The target is a dynein light chain from flowering plants (Mesangiospermae), or possibly one domain of it: MAEMIARNHCKNKQPLCRRKPLLPKSDKPDETTHNHRSKPSIMPLRQPQEDEVKLAALAITLNIRLRSADMPFAMQERALRHSRAVVDSADQRRPNPTILARSLKKEFDSVYVPAWHCVAGKSFGSFVTHSPGGFVYFSVDSLSFLLFKTEVHVISQSIQKS

The starting binder is a nanobody of 125 residues: QVQLQESGGGTVQPGGSLKLSCSAAPEFISGIYVMGWFRQAPGQEREFVAGIRRNKGSTYYADSVKGRFTISRDNAMNAVYLQMNSVKAEDTAVYYCAAYVPRFRSANPETSHYWGQGTQVTVSS

Predicted structure:
Amino acid sequence: MAEMIARNHCKNKQPLCRRKPLLPKSDKPDETTHNHRSKPSIMPLRQPQEDEVKLAALAITLNIRLRSADMPFAMQERALRHSRAVVDSADQRRPNPTILARSLKKEFDSVYVPAWHCVAGKSFGSFVTHSPGGFVYFSVDSLSFLLFKTEVHVISQSIQKS
Amino acid sequence: QVQLQESGGGTVQPGGSLKLSCSAAPEFISGIYVMGWFRQAPGQEREFVAGIRRNKGSTYYADSVKGRFTISRDNAMNAVYLQMNSVKAEDTAVYYCAAYVPRFRSANPETSHYWGQGTQVTVSS
């Protein structure tokens, strides 16, 4: 059931905002996730459910376990492909999870709006808060990657940072 | 022990049709998110053919099979099917059923996707 995306000023969270009675649109959120790159939402030919099947197929092809995500398909695909590539090119005798995590974080900071964070390791517990659309958790072979975005704000308080 | 079981492979002439089946063990059902088919010709990497989301039925196909192959499901039987029509010589391969389980609901929590043992399809003229 399409829910109306309320907005007379749906500010970028639409796609195609849903409006209850008057305003709804599609269930596609969008938006300007990047106000400096604000692009009008041009709805692609691909449907979100097809994207989920395509992502599962990609994960299987790359031998990646995509465990959880709140992230656009293209960004998830970039994370999976980048991580597969850096894991494959790493020194097999001495893999260094910190270097791998840094590579993925730098790729995302470079391609998308910062600030991205990445944890990599064979086994860890985690609980994080992230910006909407900025979270993916997956494993490449035995190595897990947690990649997420936060908003970095300058906090105006008087802390003497040495 | 066997999580996925394929059947229906065999020899078919170019332009002909063949239907592959894959069933998942009952205890496996609740964890499966996507099921699908991959194939591997000798000396080649295994490549995706078609997939279907178990609960919602949305599908996705490799470009090389669009319009010729149709994937479908039977959730009551925990099965998926690949209807192969207008087959070509390049479709010759071992076809593997695959299941994607993004959450750890299996006895092996380190595995999020599972393979069948494969069934041979040979398109011969």

The site centres on a target helix spanning Gln49 to Thr61, followed by loop residue Asn63 and a strand from Ile64 to Arg67. The nanobody's CDR1, CDR2 and framework meet the helix, while CDR3 reaches both helix and strand. Numbering is sequential along each chain, not by an antibody scheme.

All structures and binding effects here are computed, not observed. Every swap is in the binder, and each design is compared with the parent, the best design so far.

Would you expect p.Ala98Lys with p.Ser112Lys to help this binder engage the target?

Prediction: No, they should greatly hinder engagement. In the parent's CDR3, Ala98 grazes target Ile60 and Ser112 rests against target Arg65. The variant has no reliable pose. Long, positive lysines may suit neither a hydrophobic neighbour nor an arginine.

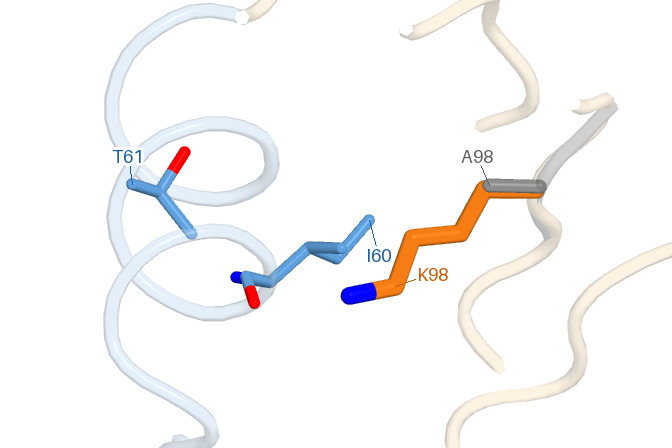
The p.Ala98Lys swap overlaid on the parent's pose near target Ile60 and Thr61, with the old side chain gray, the new one orange and target residues blue. Here and below, any dashes link polar atoms that lie close in one sampled model; a bond that most other predictions lack is treated as absent in the text.

Suppose p.Tyr33Glu and p.Tyr60His were present. Would this become a poorer binder?

Prediction: No, about as good as before, so the parent stays. CDR1 position 33 loses its hydrogen bond and packing with target Glu52. In CDR2, His60 keeps the tyrosine's contacts with target Glu50, Val53 and Lys54 and adds a hydrogen bond to Glu50. Gains and losses may cancel.

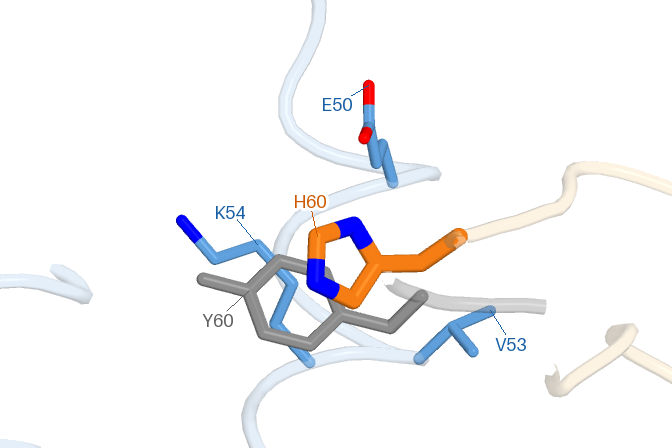
The p.Tyr60His swap beside target Glu50, Val53 and Lys54.

Would a design with p.Val34Thr, p.Arg53Tyr and p.Glu110Asp outcompete the parent?

Prediction: No, plausibly it would lose badly. The parent's Val34 sits against target Val53 and Ala56, its Arg53 forms a salt bridge with target Glu52, and its Glu110 brushes target Arg65. No dependable pose emerges. Polar threonine may suit that hydrophobic patch poorly, but the three effects cannot be separated.

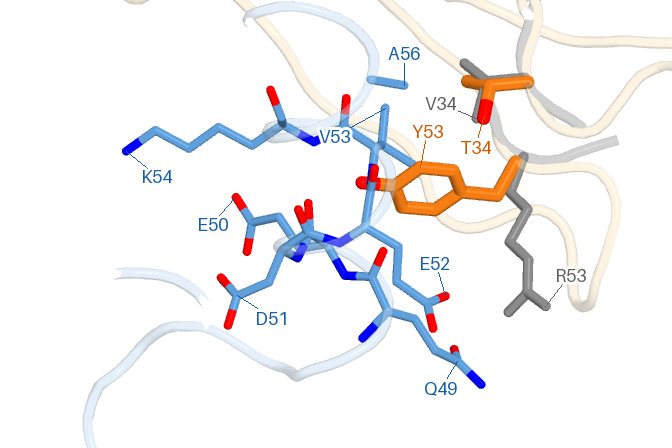
The p.Arg53Tyr and p.Val34Thr swaps overlaid on the parent's pose near target Glu52, Val53 and Ala56.

Does binding rise after p.Pro102Arg and p.Pro109Leu?

Prediction: Yes, it rises, and this design becomes the parent. CDR3 position 102 has no lasting target contact either way, and position 109 trades a faint touch on target Arg65 for one on Arg67. The pose moves, and binder Thr111 replaces Tyr100 in hydrogen bonding to the target's Leu66 backbone. Contacts explain little here; removing two rigid prolines may let the loop settle differently.

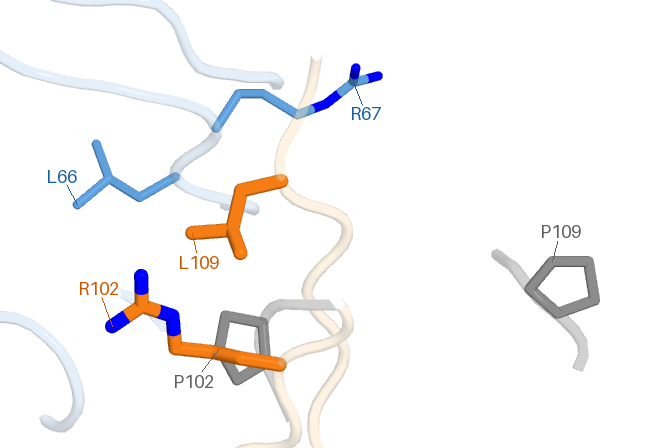
The p.Pro109Leu and p.Pro102Arg swaps with target Leu66 and Arg67, the old binder overlaid on the new pose.

What happens to binding if we go with p.Tyr33Leu and p.Thr111Tyr?

Prediction: It gets weaker. Leu33 cannot make the tyrosine's hydrogen bond to target Glu52. Tyr111 bonds backbone to backbone with target Leu66 and lies against Leu66 and Arg67. The loss at 33 may outweigh that packing, or the large ring may displace CDR3.

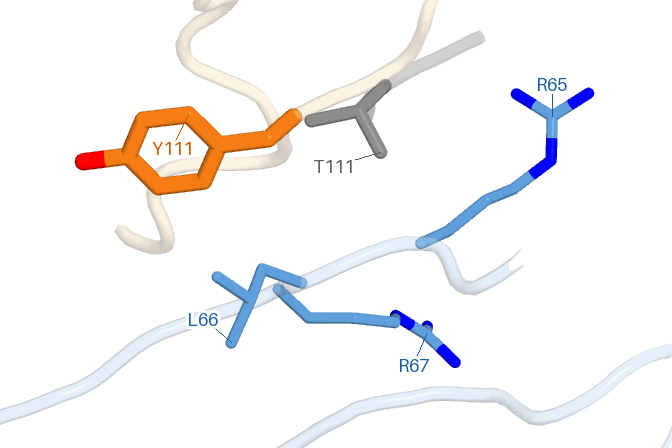
The p.Thr111Tyr swap beside target Arg65, Leu66 and Arg67.

Would you expect p.Thr59Val, p.Tyr60Ser and p.Thr111Asn to help engagement?

Prediction: No, they should hinder it. Binder position 59 still only skims target Glu50, and Asn111 keeps the hydrogen bond to the target's Leu66 backbone. Ser60 touches target Val53 and Lys54 but no longer Glu50, suggesting that serine covers too little of the helix.

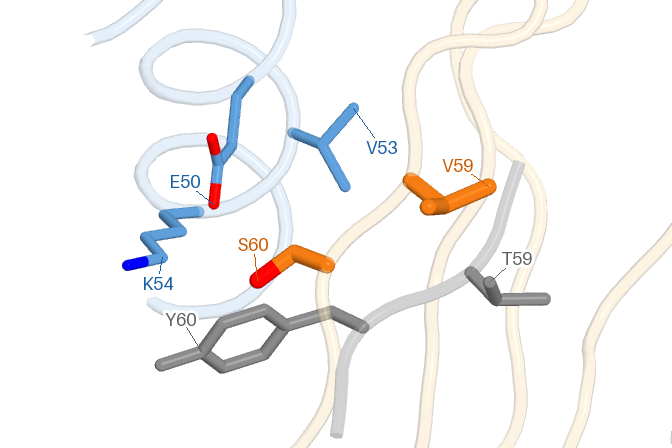
The p.Tyr60Ser and p.Thr59Val swaps beside target Glu50, Val53 and Lys54.

Suppose p.Thr59Tyr and p.Tyr100Phe were present. Would this become a poorer binder?

Prediction: Yes, a much poorer one, with no trustworthy pose. The parent's Thr59 hardly meets target Glu50, while its Tyr100 covers target Ala56, Ala59 and Ile60. Added bulk in CDR2 or the missing hydroxyl in CDR3 could be responsible.

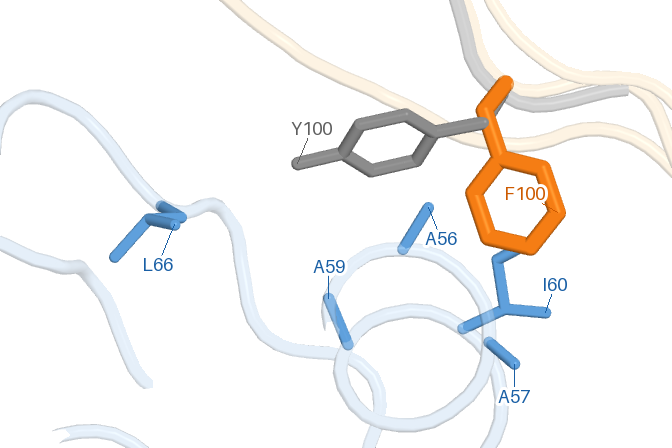
The p.Tyr100Phe swap overlaid on the parent's pose near target Ala56, Ala59 and Ile60.

Would the p.Arg53Leu variant outcompete the parent?

Prediction: Plausibly not; they look evenly matched, and the parent stays. The salt bridge to target Glu52 disappears, and leucine nestles against target Gln49 and Val53. This lone swap suggests that hydrophobic packing can stand in for the charge pair.

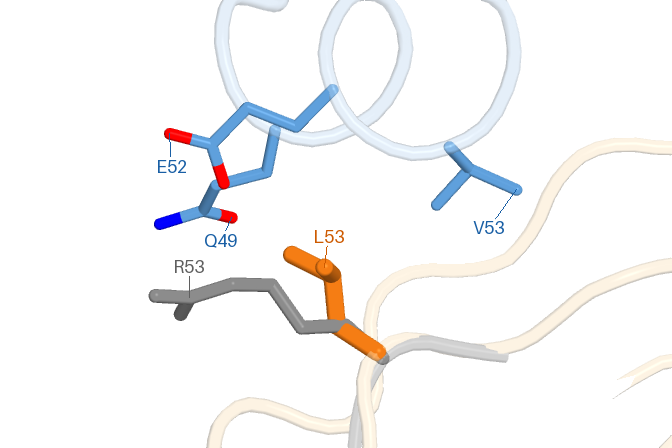
The p.Arg53Leu swap with target Gln49, Glu52 and Val53, the old binder overlaid on the new pose.

Does binding rise after p.Tyr33Phe, p.Ser58Ala and p.Tyr100Phe?

Prediction: No, it falls. Each swap removes a hydroxyl. Binder positions 33 and 58 still touch target Glu52 and Gln49, respectively, but lose their hydrogen bonds, and Phe100 loses contact with target Ala59. Polar groups seem useful at this end of the helix, though no swap is tested alone.

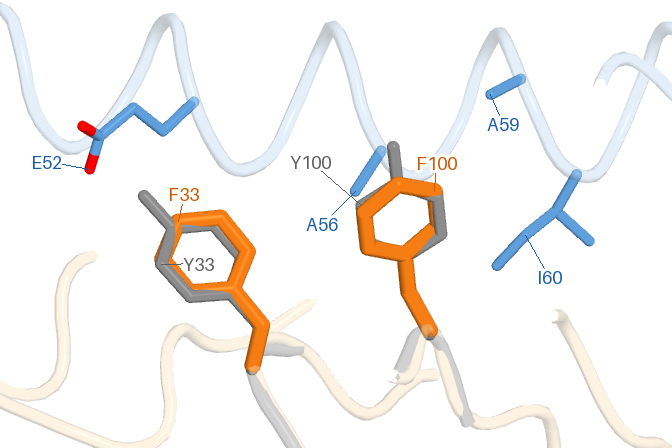
The p.Tyr100Phe and p.Tyr33Phe swaps with target Glu52, Ala56, Ala59 and Ile60, the old binder overlaid on the new pose.

What happens to binding with p.Ile52Val, p.Lys56Gln and p.Leu109Glu?

Prediction: It weakens. CDR2 positions 52 and 56 keep their marginal contacts with target Val53 and Gln49. Glu109 gains a hydrogen bond to target Arg67, involving backbone, and the pose shifts. These contacts do not explain the decline.

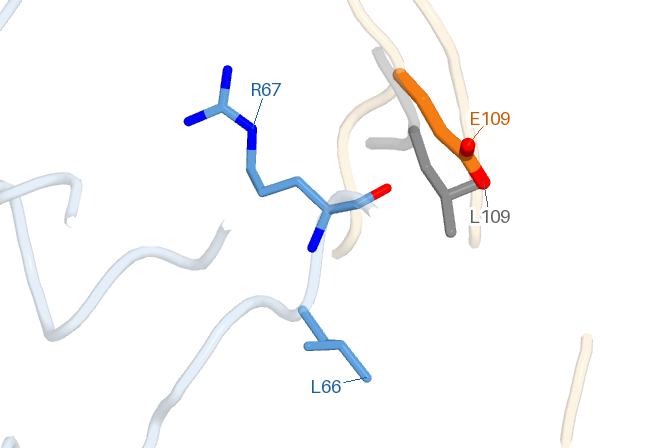
The p.Leu109Glu swap beside target Leu66 and Arg67.

Would you expect p.Ile52Val with p.Asn108Gly to help engagement?

Prediction: No, engagement seems unaffected, and neither swap is kept. Binder position 52 still just grazes target Val53, and 108 has no persistent contact before or after. Since Val52 is tolerated here, the previous decline more likely involves position 56 or 109.

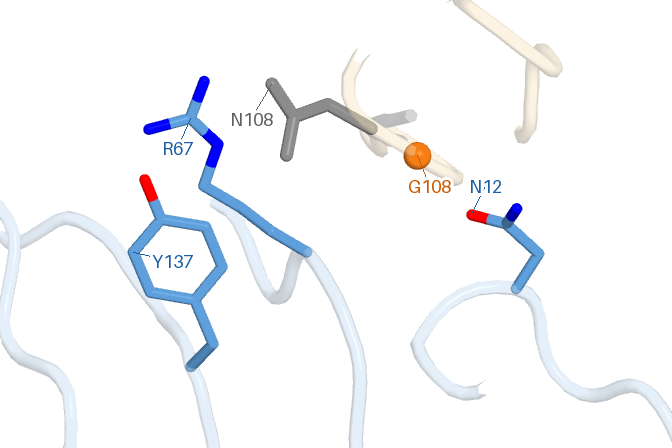
The p.Asn108Gly swap with target Asn12, Arg67 and Tyr137.

Suppose p.Ser58Ala and p.Tyr60Arg were present. Would this become a poorer binder?

Prediction: Yes, a poorer one. Ala58 again gives up the hydrogen bond to the target's Gln49 backbone. Arg60 loses contact with target Glu50 and brings a positive charge close to target Lys54, which probably repels it.

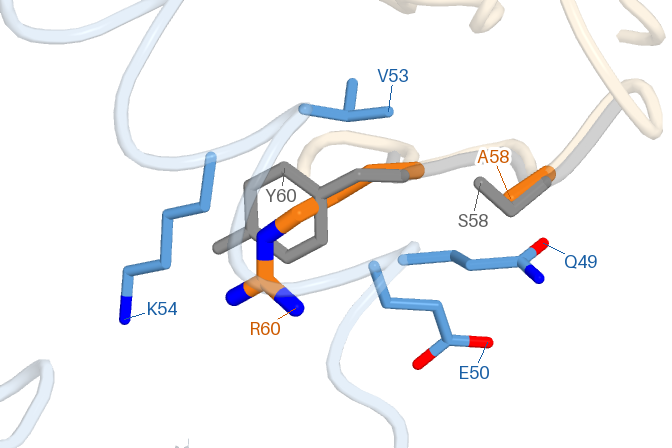
The p.Tyr60Arg and p.Ser58Ala swaps beside target Gln49, Glu50, Val53 and Lys54.

Would the p.Thr111Val variant outcompete the parent?

Prediction: Yes, plausibly it would, so it becomes the parent. A methyl replaces a hydroxyl, exchanging the hydrogen bond to the target's Leu66 backbone for packing against Arg65 and Arg67. As the pose adjusts, binder Tyr100 regains its bond to Leu66 and binder His113 reaches target Ile64. The arginines' hydrocarbon stems may favor a compact nonpolar partner.

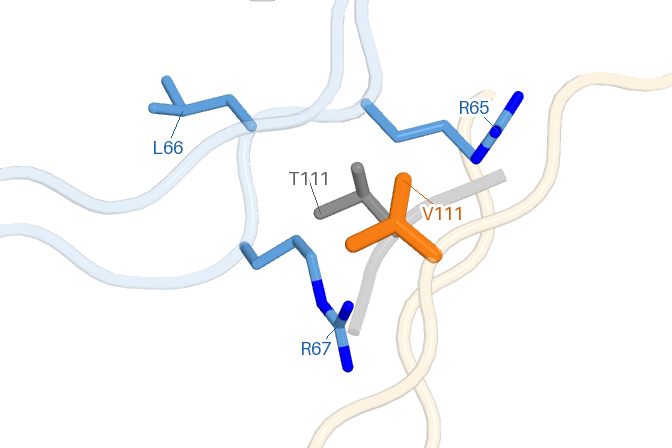
The p.Thr111Val swap with target Arg65, Leu66 and Arg67, the old binder overlaid on the new pose.

Does binding rise after p.His113Leu?

Prediction: No, it falls sharply, leaving no credible pose. The parent's His113 lies against target Ile60, Asn63 and Ile64 and hydrogen bonds to the Ile64 backbone. This junction of helix and strand seems to prefer a flat, polar ring to a branched hydrocarbon.

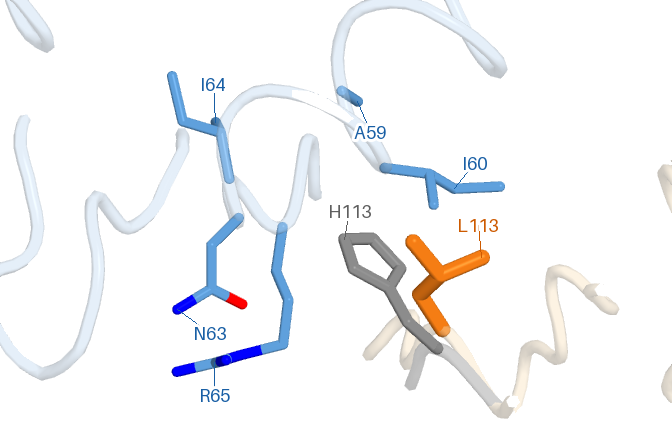
The p.His113Leu swap overlaid on the parent's pose near target Ile60, Asn63 and Ile64.

What happens to binding with p.Arg53Leu, p.Lys56Ser and p.Ser58Thr?

Prediction: It is roughly unchanged, so the parent stays. Leu53 trades the salt bridge for packing on target Gln49, Glu52 and Val53. Ser56 hydrogen bonds to target Gln49, which lysine only leaned on, and Thr58 bonds to Gln49 while also reaching Glu50. These gains may just offset the lost salt bridge and binder Val34's lost contact with target Val53.

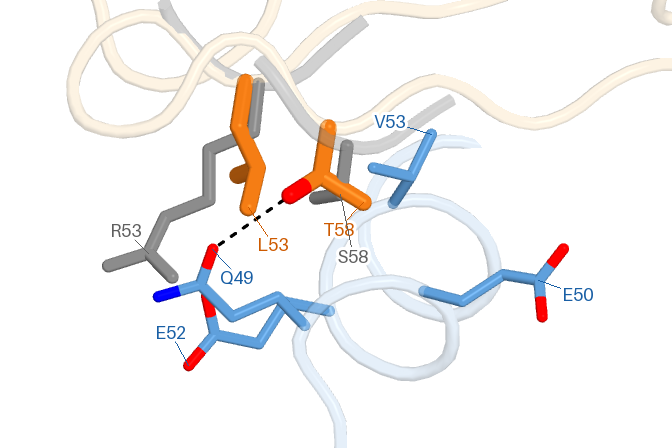
The p.Ser58Thr and p.Arg53Leu swaps beside target Gln49, Glu50, Glu52 and Val53.

Would you expect p.Arg53Leu, p.Ser58Thr and p.Tyr100Glu to help engagement?

Prediction: Yes, they should help, and all three pass into the new parent. Leu53 rests on target Glu52 and Val53, and Thr58 exchanges serine's hydrogen bond for broader packing on target Gln49, Glu50 and Val53. Glu100 keeps target Ile60 but loses Ala56 and the Leu66 bond. Binder Tyr33 gains a hydrogen bond to target Glu52, while binder His113 gains target Ala59 and loses Asn63 and its Ile64 bond. Comparison with the previous design points to Glu100 or the retained Lys56, but contacts do not settle which.

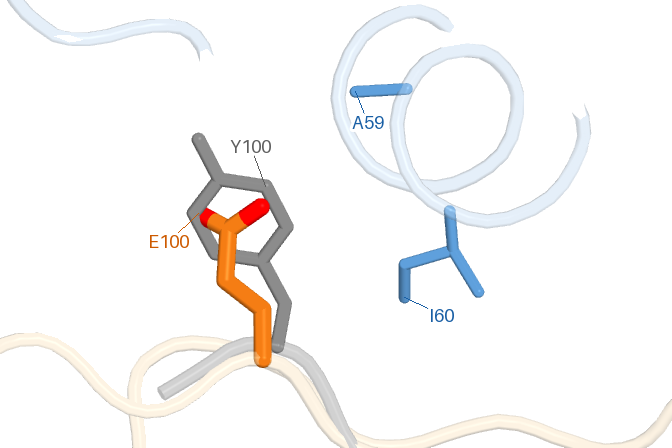
The p.Tyr100Glu swap with target Ala59 and Ile60, the old binder overlaid on the new pose.

Suppose p.Gly51His and p.Lys56Thr were present. Would this become a poorer binder?

Prediction: Yes, a far poorer one. Thr56 touches target Gln49 as lysine does. Gly51 scarcely meets target Val53, whereas His51 presses on target Ala57 and Ile60, and the pose shifts. Despite the extra contacts, the ring may crowd the helix out of its seat.

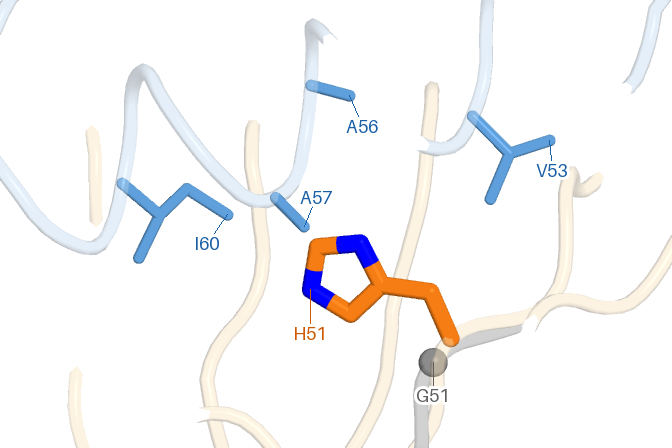
The p.Gly51His swap beside target Val53, Ala56, Ala57 and Ile60.

The best design carries p.Arg53Leu, p.Ser58Thr, p.Tyr100Glu, p.Pro102Arg, p.Pro109Leu and p.Thr111Val. It has a confidently modelled interface and is predicted to bind far better than the start: QVQLQESGGGTVQPGGSLKLSCSAAPEFISGIYVMGWFRQAPGQEREFVAGILRNKGTTYYADSVKGRFTISRDNAMNAVYLQMNSVKAEDTAVYYCAAEVRRFRSANLEVSHYWGQGTQVTVSS

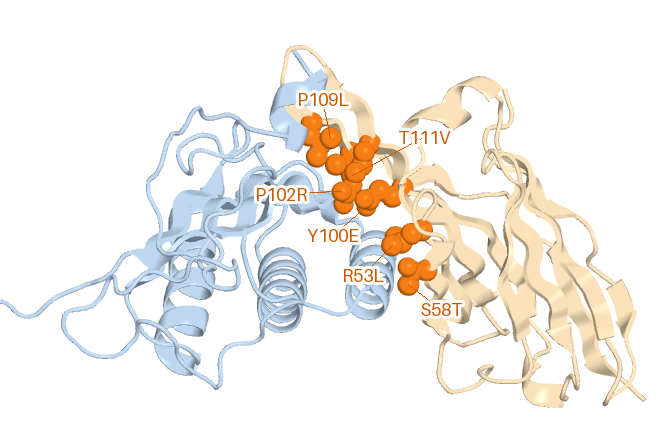
The final complex, with the target pale blue, the binder pale orange and side chains that differ from the start as orange spheres.

The predictions favor a largely hydrophobic cradle for the target's Val53, Ala56, Ala57 and Ile60, built from binder Val34, Phe38, Phe48, Leu53 and Trp115, with a tiny Gly51 leaving room. At the helix's polar end, they favor Tyr33 bonding to target Glu52, threonine or serine at 58 against target Gln49, and a ring at 60 spanning target Glu50, Val53 and Lys54. A salt bridge from binder position 53 appears optional.

In CDR3, the clearest modelled preferences, each supported by a single swap, are histidine at 113 by target Ile60 and compact, nonpolar valine at 111 by target Arg65. In the final model, binder Leu109 also meets target Arg67, Glu100 meets target Ile60, and Phe104 reaches target Ala2 and Ile5.

The predictions argue against leucine at binder position 113 and, less firmly because the swaps come in groups, against bulk at 51, alanine at 58, phenylalanine at 100, lysines at 98 and 112, and a positive charge facing target Lys54.